A binder to this c-type cytochrome had to fit a site built largely from glycine- and proline-rich loops, where exposed backbone lay among nonpolar side chains and a few polar ones. The problem was to cover the greasy surface without stranding groups that needed hydrogen bonds. All structures and binding outcomes here were predicted by computation, and none was measured in an assay.

Target sequence: MAKSFAPLLGVTALLCLPALADQDPTARGQALFTGEATPACAICHTLAAAGTSGQIGPNLDELGPTADMVRNAVSRGVGVMPAYADALSSDDIEALVTFVTDATGGD

Starting antibody Fv: VH: QVQLQQSGAELARPGASVKLSCKATGYTFTDHAIQWVKQRPGQGMEWIGAIIPLIGYTRYTQKFKGKATLTADKSSSTAFMQLRSLASEDSAVYYCARDPSGSGYDNFAYWGQGTTLTVSS VL: QAVVTQESALTTSPGETVTLTCRSSTGAVDVLLLANWVQEKPDHLFTGLIGGTSNRNPGVPARFSGSLIGDKAALTITGAQTEDEAIYFCALALSDLWVFGGGTKLTVL

Predicted structure:
């Protein structure tokens, strides 16, 4: 009796689950800006680097906010702008700060 | 042309509620926020809060939490402010206002004509 | 509680340059970058002039300009006209909420 087992390739498929790598703060900030923050910043703000055109809030390319302005506004809100400190971690807020200031040339 | 048409004068008794309206024309209602301002003679102007009609998000000054409720009806392009538990201090002119087109820098570029509320005992 | 401080009244003449100022009572300067200027004319006619410190609303005459001067936001009317007689309010975002100043009554004549 032939003992031919087709070599079942025991290639363990390396599951390419997306690794939980350290996130690039700019990439994390962009994800928050465009969709993962609730409400998304993109609904209200124009930012060319994010490809957004919301008009409820300031055009961020024109405003050129400083890091402190972004941090304070995202954390506590300003006027009609929501506060995010209860929903976002400090790392997420800093990721937004980095993304916006890098995109707009702010300090 | 951006226009904010507010409802007519209101006369109410203490403890009642009133609902003021602000009908928007000349722009896409869901592209902008509506802000509300109270003006009493000699008391200046107070920001009450704002609504983002697209998502129904509201924000209020602490003084007006529990006093004012902001809503919007997208199908009629109308924002509303309900004031409850009316008292003499609520007698004022109430304005709605909108930011400008295309920049978002001015939060108070366009104003309604105001609604006078008189609360009399 | 922080308040917005403005001159209570100013007097000018047609053709003159006049500057109105606006500051936070705490001296904070970062809030001035979002400063809004609003004009009230008789019969409760409100018009937004300037936001984001210096950005003129569409249709606002070029004689109106906004700037920062030290710890103050400034509204300058270059070549004031008689129709500029009005009350001018400043709004700043203090403690993340809009706060209006008491207004400056500008008299022209």
């Amino acid at each position: 009796m032939a003992k031919s087992f087709a070599p079942l390739l025991g290639v363990t498929a390396l599951l390419c689950l997306p690794a939980l790598a350290d996130q690039d703060p700019t990439a994390r900030g962009q994800a928050l800006f465009t969709g993962e923050a609730t409400p998304a910043c993109a609904i209200c703000h124009t930012l060319a680097a994010a490809g957004t055109s919301g008009q409820i809030g300031p055009n961020l390319d024109e405003l050129g906010p400083t890091a402190d302005m972004v941090r304070n506004a995202v954390s506590r809100g300003v006027g009609v702008m929501p506060a995010y400190a209860d929903a976002l971690s400090s790392d997420d807020i800093e990721a937004l700060v980095t993304f916006v200031t890098d995109a707009t040339g702010g300090d | 042309q951006v226009q904010l048409q507010q409802s007519g004068a209101e006369l109410a008794r203490p403890g009642a509620s009133v609902k003021l309206s602000c009908k928007a024309t000349g722009y896409t209602f869901t592209d902008h926020a509506i802000q509300w301002v109270k003006q009493r003679p000699g008391q200046g102007m107070e920001w009450i809060g704002a609504i983002i009609p697209l998502i129904g998000y509201t924000r209020y000054t602490q003084k007006f939490k529990g006093k004012a409720t902001l809503t919007a009806d997208k199908s009629s392009s109308t924002a509303f402010m309900q004031l409850r538990s009316l008292a003499s201090e609520d007698s004022a002119v109430y304005y709605c206002a909108r930011d400008p087109s295309g920049s978002g820098y001015d939060n108070f570029a366009y104003w309604g004509q105001g609604t006078t509320l008189t609360v009399s005992s | 509680q922080a308040v917005v401080t403005q001159e209570s009244a100013l007097t000018t003449s047609p053709g003159e340059t006049v500057t109105l100022t606006c500051r936070s009572s705490t001296g904070a300067v970062d809030v001035l970058l979002l400063a809004n200027w609003v004009q009230e004319k008789p019969d409760h006619l409100f018009t937004g002039l300037i936001g984001g410190t210096s950005n003129r609303n569409p249709g606002v005459p070029a004689r109106f300009s906004g700037s920062l001067i030290g710890d103050k936001a400034a509204l300058t009317i270059t070549g004031a006209q008689t129709e500029d007689e009005a009350i001018y309010f400043c709004a700043l975002a203090l403690s993340d909420l809009w706060v209006f100043g008491g207004g400056t009554k500008l008299t022209v004549l």

Residues were numbered sequentially along each chain, and the starting antibody served as the first lead.

## Design 1: Three ring and branch changes

This design had leucine in place of heavy-chain Ile52 and phenylalanine in place of both heavy-chain Tyr105 and light-chain Leu33. Predicted binding went down. Leu52 still lay against target Ile56 and Val80, but Phe105 lacked the hydroxyl that had bonded to the backbone of target Glu62 and Leu63. Light-chain Phe33 lost contact with target Met69. No single substitution could be blamed.

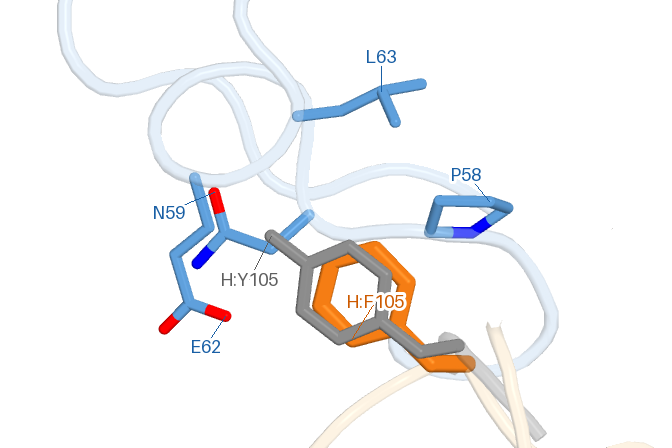
Phenylalanine (new, orange) in place of heavy-chain Tyr105 (old, gray), near target Pro58, Glu62 and Leu63 (blue). Only one of the repeated predictions is pictured each time, with dashes for its possible hydrogen bonds; a bond that most other predictions lack is treated as absent in the text.

## Design 2: Around target Val80

With proline in place of heavy-chain Ala33, leucine in place of heavy-chain Ala50 and serine in place of light-chain Leu33, binding was expected to rise. Pro33 reached target Ile56 as well as Val80, Leu50 kept the Val80 contact, and Ser33 gave up target Met69. Fuller nonpolar packing may have helped, although the whole pose also shifted. This became the current lead.

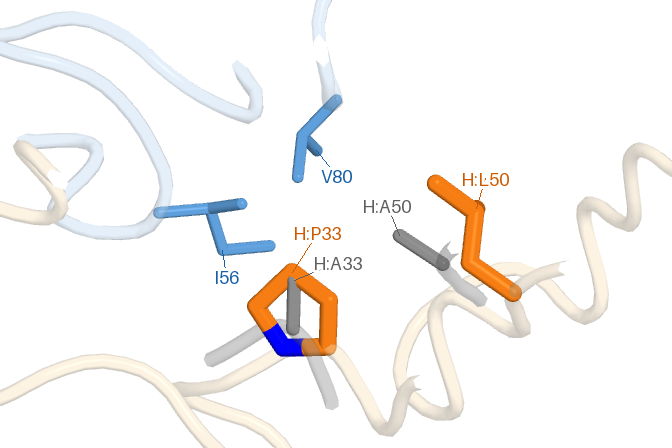
Proline and leucine in place of heavy-chain Ala33 and Ala50, beside target Ile56 and Val80.

## Design 3: Changes of charge

The predicted effect of isoleucine in place of heavy-chain Thr58, arginine in place of heavy-chain Asp99 and glycine in place of light-chain Asp96 was that binding weakened. Position 58 stayed off the target, while Arg99 gained hydrogen bonds to the backbone of target Gln55 and Ile56. However, Gly96 only grazed the target loop where Asp96 had pressed on Gly77, and heavy-chain Pro33 lost target Ile56.

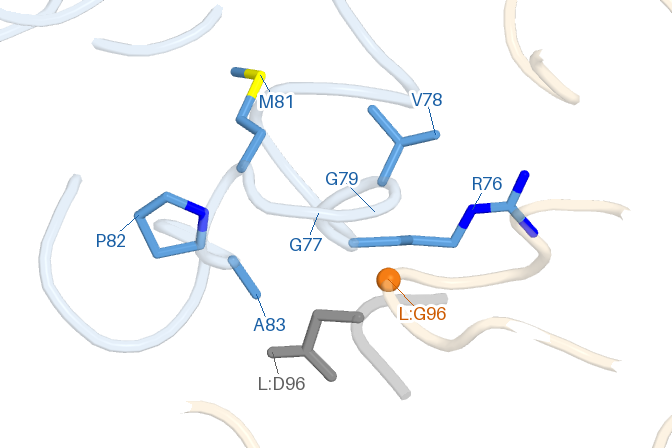
Glycine in place of light-chain Asp96, beside target Arg76, Gly77 and Gly79.

## Design 4: Heavy-chain 59 and 103, light-chain 34

Tryptophan in place of heavy-chain Arg59, leucine in place of heavy-chain Ser103 and aspartate in place of light-chain Leu34 gave much weaker computed binding. No reliable complex emerged. Arg59 had bonded to the backbone of target Gly79 and Val80, and Leu34 had covered target Val78, so crowding or a buried charge were possible causes.

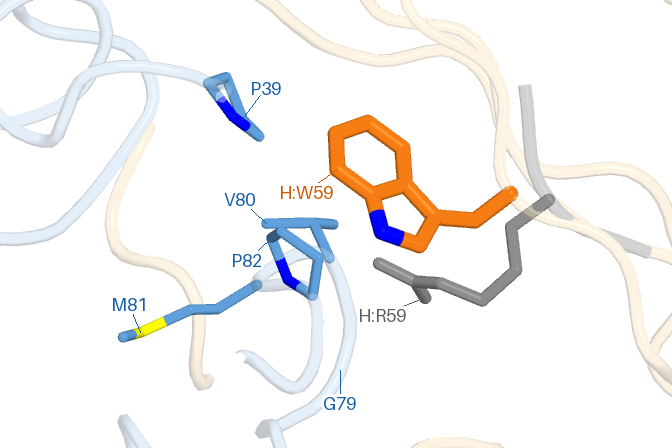
Tryptophan in place of heavy-chain Arg59, near target Gly79, Val80 and Pro82.

## Design 5: Light-chain 96

With only glycine in place of light-chain Asp96, predicted binding fell. Packing against target Gly77 disappeared, and neighboring Ser95 lost its contact with target Arg76 and its backbone bond to Gly79. A new salt bridge from light-chain Asp30 to Arg76 did not compensate. Glycine's flexibility may have loosened this antibody loop.

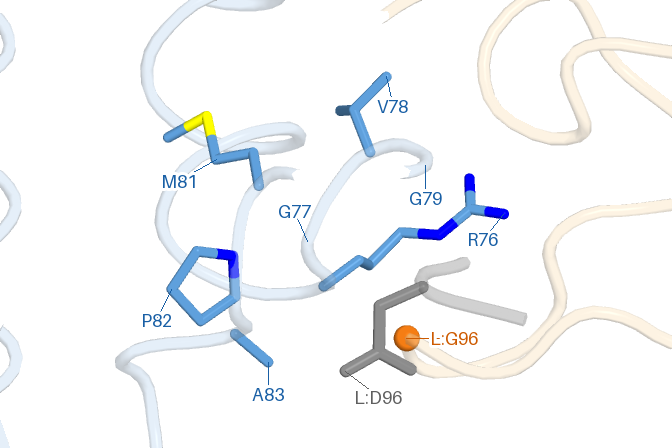
Glycine in place of light-chain Asp96, alongside the target loop from Arg76 to Ala83.

## Design 6: Heavy-chain 59 and 103, light-chain 32

If phenylalanine stood in place of heavy-chain Arg59, histidine in place of heavy-chain Ser103 and valine in place of light-chain Leu32, binding was expected to drop sharply. The antibody could not be placed with confidence. Ser103 and Leu32 had only brushed the target, but added bulk at either heavy-chain position might have obstructed the fit.

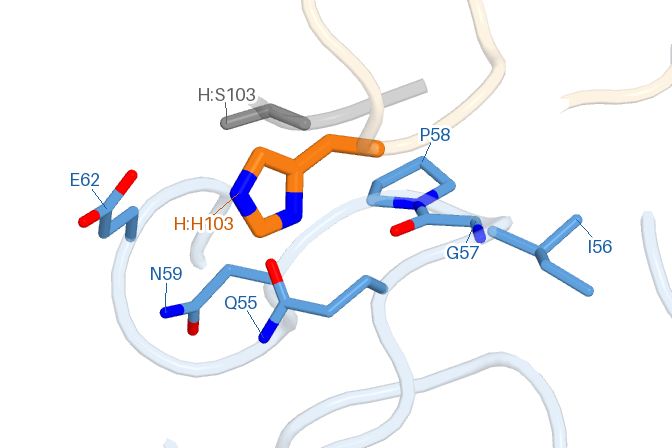
Histidine in place of heavy-chain Ser103, near target Gln55, Gly57 and Pro58.

## Design 7: Heavy-chain 105

Phenylalanine in place of heavy-chain Tyr105 was predicted to leave binding about the same. Either ring rested on target Pro58. The hydroxyl made no steady bond to the target in the current lead, which probably explained why it was dispensable. The substitution was not kept.

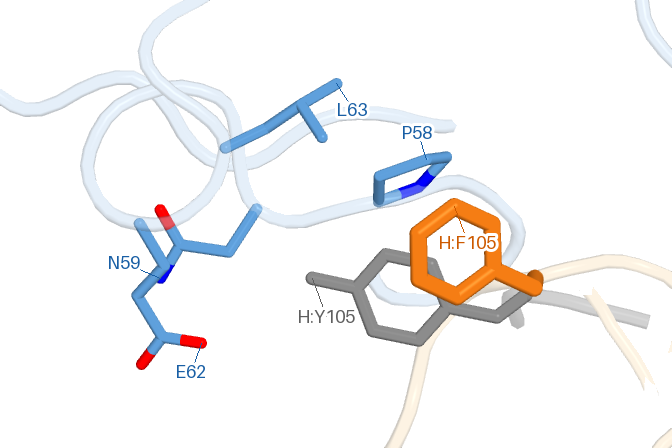
Phenylalanine in place of heavy-chain Tyr105, beside target Pro58 and Leu63.

## Design 8: Heavy-chain 59 and 102, light-chain 95

For tyrosine in place of heavy-chain Arg59, leucine in place of heavy-chain Gly102 and aspartate in place of light-chain Ser95, computed binding was far weaker. Again there was no dependable pose. As in designs 4 and 6, an aromatic ring at 59 accompanied an enlarged residue in the third heavy-chain loop, near target Gln55, so their effects could not be separated.

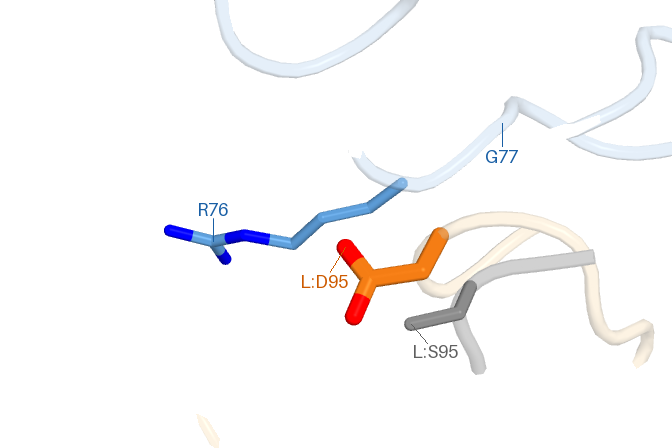
Aspartate in place of light-chain Ser95, near target Arg76 and Gly77.

## Design 9: Light-chain 95

With aspartate in place of light-chain Ser95 and nothing else changed, predicted binding went up. Aspartate preserved serine's packing on target Arg76 and its backbone bond to target Gly79, while its carboxylate added a salt bridge to the arginine. This became the current lead, and it implicated the heavy-chain substitutions in design 8.

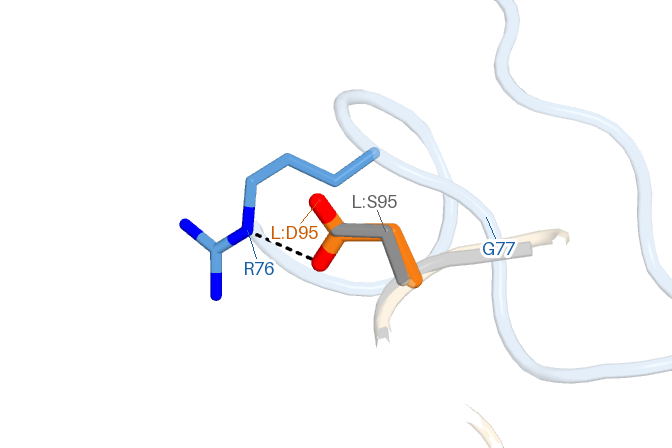
Aspartate in place of light-chain Ser95, with target Arg76 and Gly77.

## Design 10: Heavy-chain 55

With glutamine in place of heavy-chain Ile55, binding was expected to fall steeply. Isoleucine had nestled against target Ile43, and without it no convincing complex formed. A polar amide, costly to strip of water, was presumably a poor partner for that hydrocarbon surface.

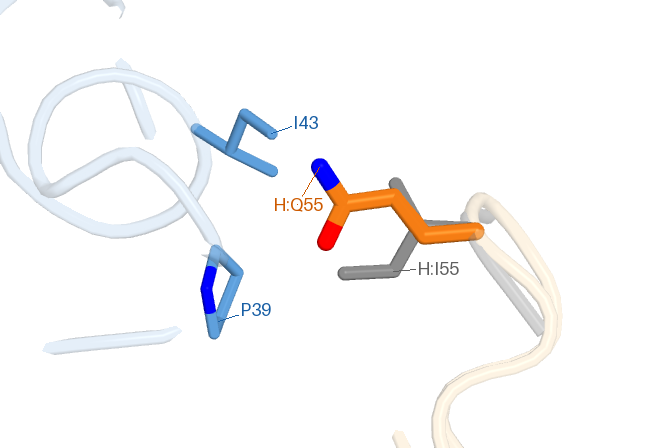
Glutamine in place of heavy-chain Ile55, laid onto the earlier design's pose near target Pro39 and Ile43.

## Design 11: Two conservative substitutions

The likely effect of isoleucine in place of heavy-chain Leu54 and glutamate in place of light-chain Asp95 was a large drop in modelled binding. Position 54 still only skimmed the target around Ile43. Glu95 kept the packing and backbone bond but lost the salt bridge to target Arg76, perhaps because its extra methylene misplaced the charge. That loss was suggestive, though glutamate was not tested alone.

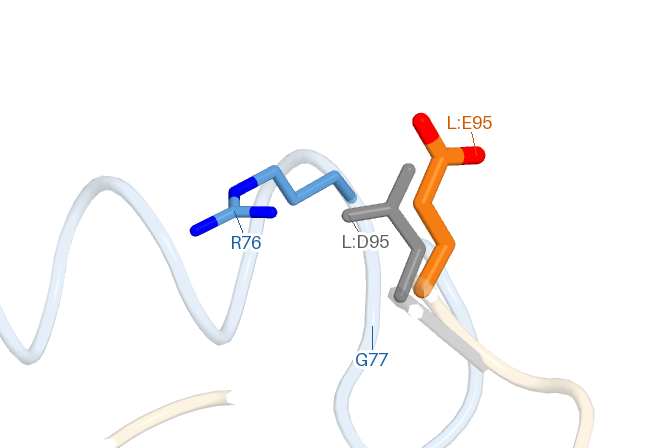
Glutamate in place of light-chain Asp95, near target Arg76 and Gly77.

## Design 12: Heavy-chain 59 and 105

Asparagine in place of heavy-chain Arg59, with phenylalanine in place of heavy-chain Tyr105, gave tighter computed binding. Asn59 made no steady contact, surrendering arginine's backbone bonds. Yet Phe105 now touched target Leu63 as well as Pro58, while heavy-chain Ile52 and Leu54 settled onto target Val80 and Ile56, respectively. Since Phe105 alone had been neutral earlier, the shorter residue at 59 may have allowed closer packing. This became the current lead.

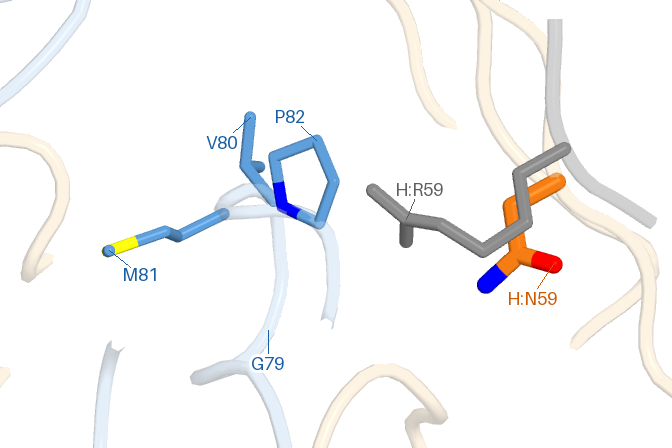
Asparagine in place of heavy-chain Arg59, near target Gly79, Val80 and Met81.

## Design 13: Heavy-chain 33 and 59, light-chain 96

This design had alanine in place of heavy-chain Pro33, arginine in place of heavy-chain Asn59 and glycine in place of light-chain Asp96. Predicted binding went far down. Arg59 again bonded to target backbone, but Ala33 no longer reached target Ile56. Gly96 lost aspartate's backbone bond to target Arg76, and light-chain Asp95 lost its own to target Gly79.

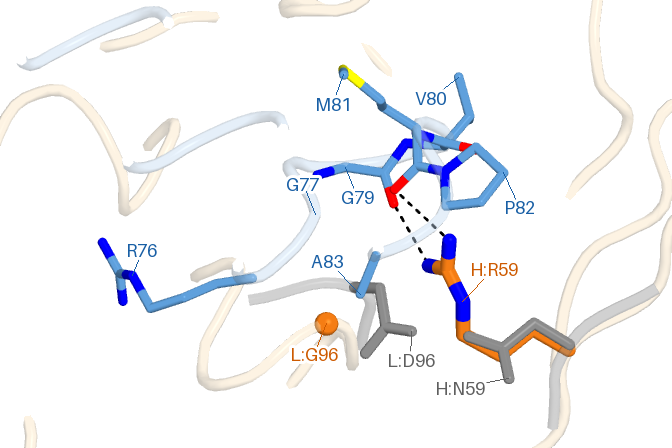
Glycine in place of light-chain Asp96 and arginine in place of heavy-chain Asn59, along target Arg76, Gly79 and Val80.

## Design 14: Heavy-chain 59, light-chain 93 and 96

If arginine stood in place of heavy-chain Asn59, valine in place of light-chain Ala93 and glycine in place of light-chain Asp96, binding was expected to decline. Val93 gained contact with target Val78, and Arg59 bonded to target backbone. Gly96 switched its backbone bond from target Arg76 to Gly79, which light-chain Asp95 released. Added contacts thus did not guarantee a better design.

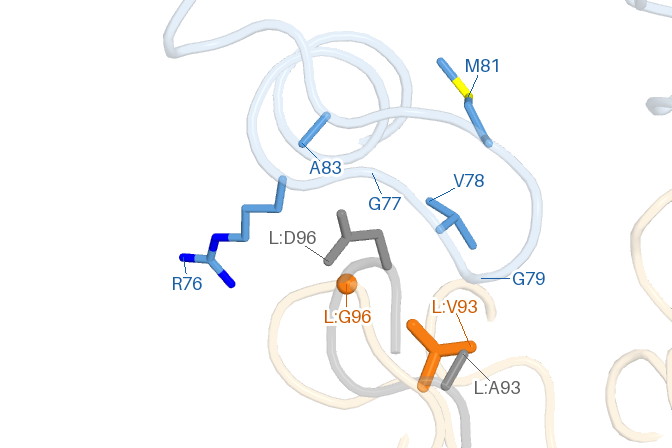
Glycine and valine in place of light-chain Asp96 and Ala93, beside target Arg76, Val78 and Gly79.

## Design 15: Heavy-chain 50

Alanine in place of heavy-chain Leu50 was predicted to make binding neither stronger nor weaker. Alanine scarcely reached target Val80, but heavy-chain Pro33 and Ile52 also covered that residue, probably making leucine's bulk redundant. The current lead kept leucine.

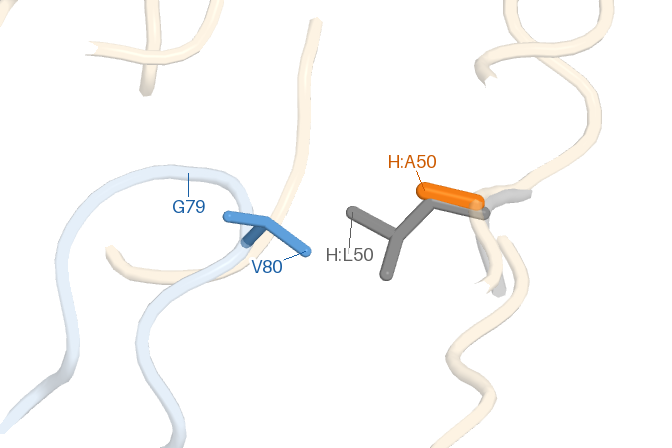
Alanine in place of heavy-chain Leu50, near target Gly79 and Val80.

## Design 16: Heavy-chain 50 and 56, light-chain 96

For alanine in place of heavy-chain Leu50, aspartate in place of heavy-chain Gly56 and glycine in place of light-chain Asp96, computed binding was far weaker. Ala50 had been tolerated alone, and position 56 made no steady target contact. With Gly96 present, light-chain Asp95 again lost its packing on target Arg76 and its bond to Gly79. Asp56 may also have strained its own loop, but the contacts could not show this.

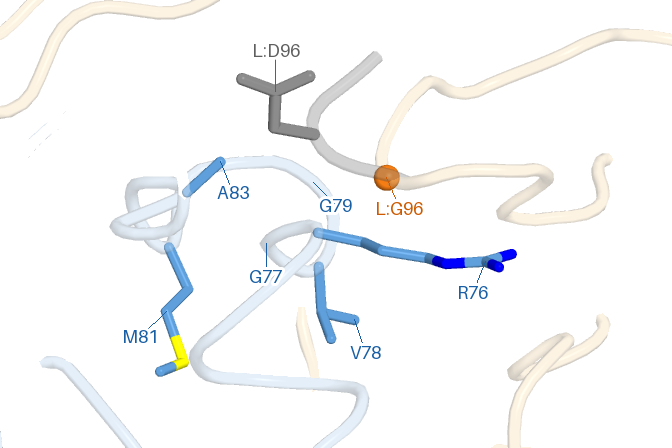
Glycine in place of light-chain Asp96, near target Arg76, Gly77 and Gly79.

## The resulting antibody

Design 12 was the best overall, with a confidently modelled interface and far better predicted binding than the start. It carried heavy-chain Pro33, Leu50, Asn59 and Phe105, with light-chain Ser33 and Asp95.

Final sequence: VH: QVQLQQSGAELARPGASVKLSCKATGYTFTDHPIQWVKQRPGQGMEWIGLIIPLIGYTNYTQKFKGKATLTADKSSSTAFMQLRSLASEDSAVYYCARDPSGSGFDNFAYWGQGTTLTVSS VL: QAVVTQESALTTSPGETVTLTCRSSTGAVDVLSLANWVQEKPDHLFTGLIGGTSNRNPGVPARFSGSLIGDKAALTITGAQTEDEAIYFCALALDDLWVFGGGTKLTVL

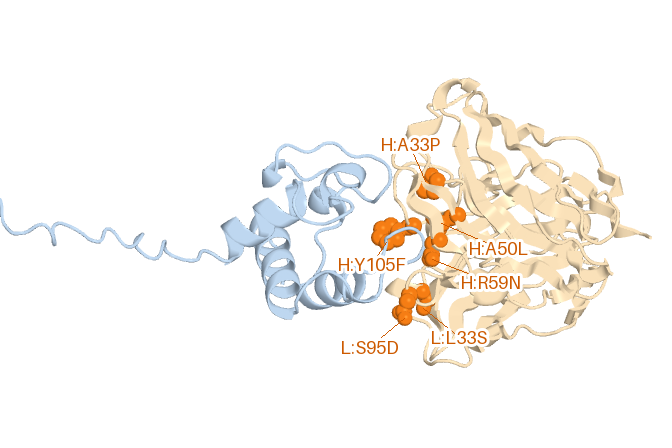
The final complex, with the target pale blue, the antibody pale orange and the side chains that differ from the start as orange spheres.

The predictions favored a broad nonpolar surface with one well-placed charge. Heavy-chain Pro33, Ile52 and Leu54 covered target Ile56 and Val80, while heavy-chain Ile55 supplied hydrocarbon for target Pro39 and Ile43. Rings at heavy-chain 57 and 105 met target Pro82 and Pro58, respectively, and light-chain Leu34 covered target Val78. Aspartate at light-chain 95 paired with target Arg76, supported by backbone bonds from itself and Asp96. Heavy-chain 50 tolerated a small or large aliphatic residue, and 59 needed no direct contact.

The predictions argued against glutamine at heavy-chain 55 and glycine at light-chain 96. On the less certain evidence of combined substitutions, they also disfavored glutamate at light-chain 95, aromatic rings at heavy-chain 59 and bulk at heavy-chain 102 or 103.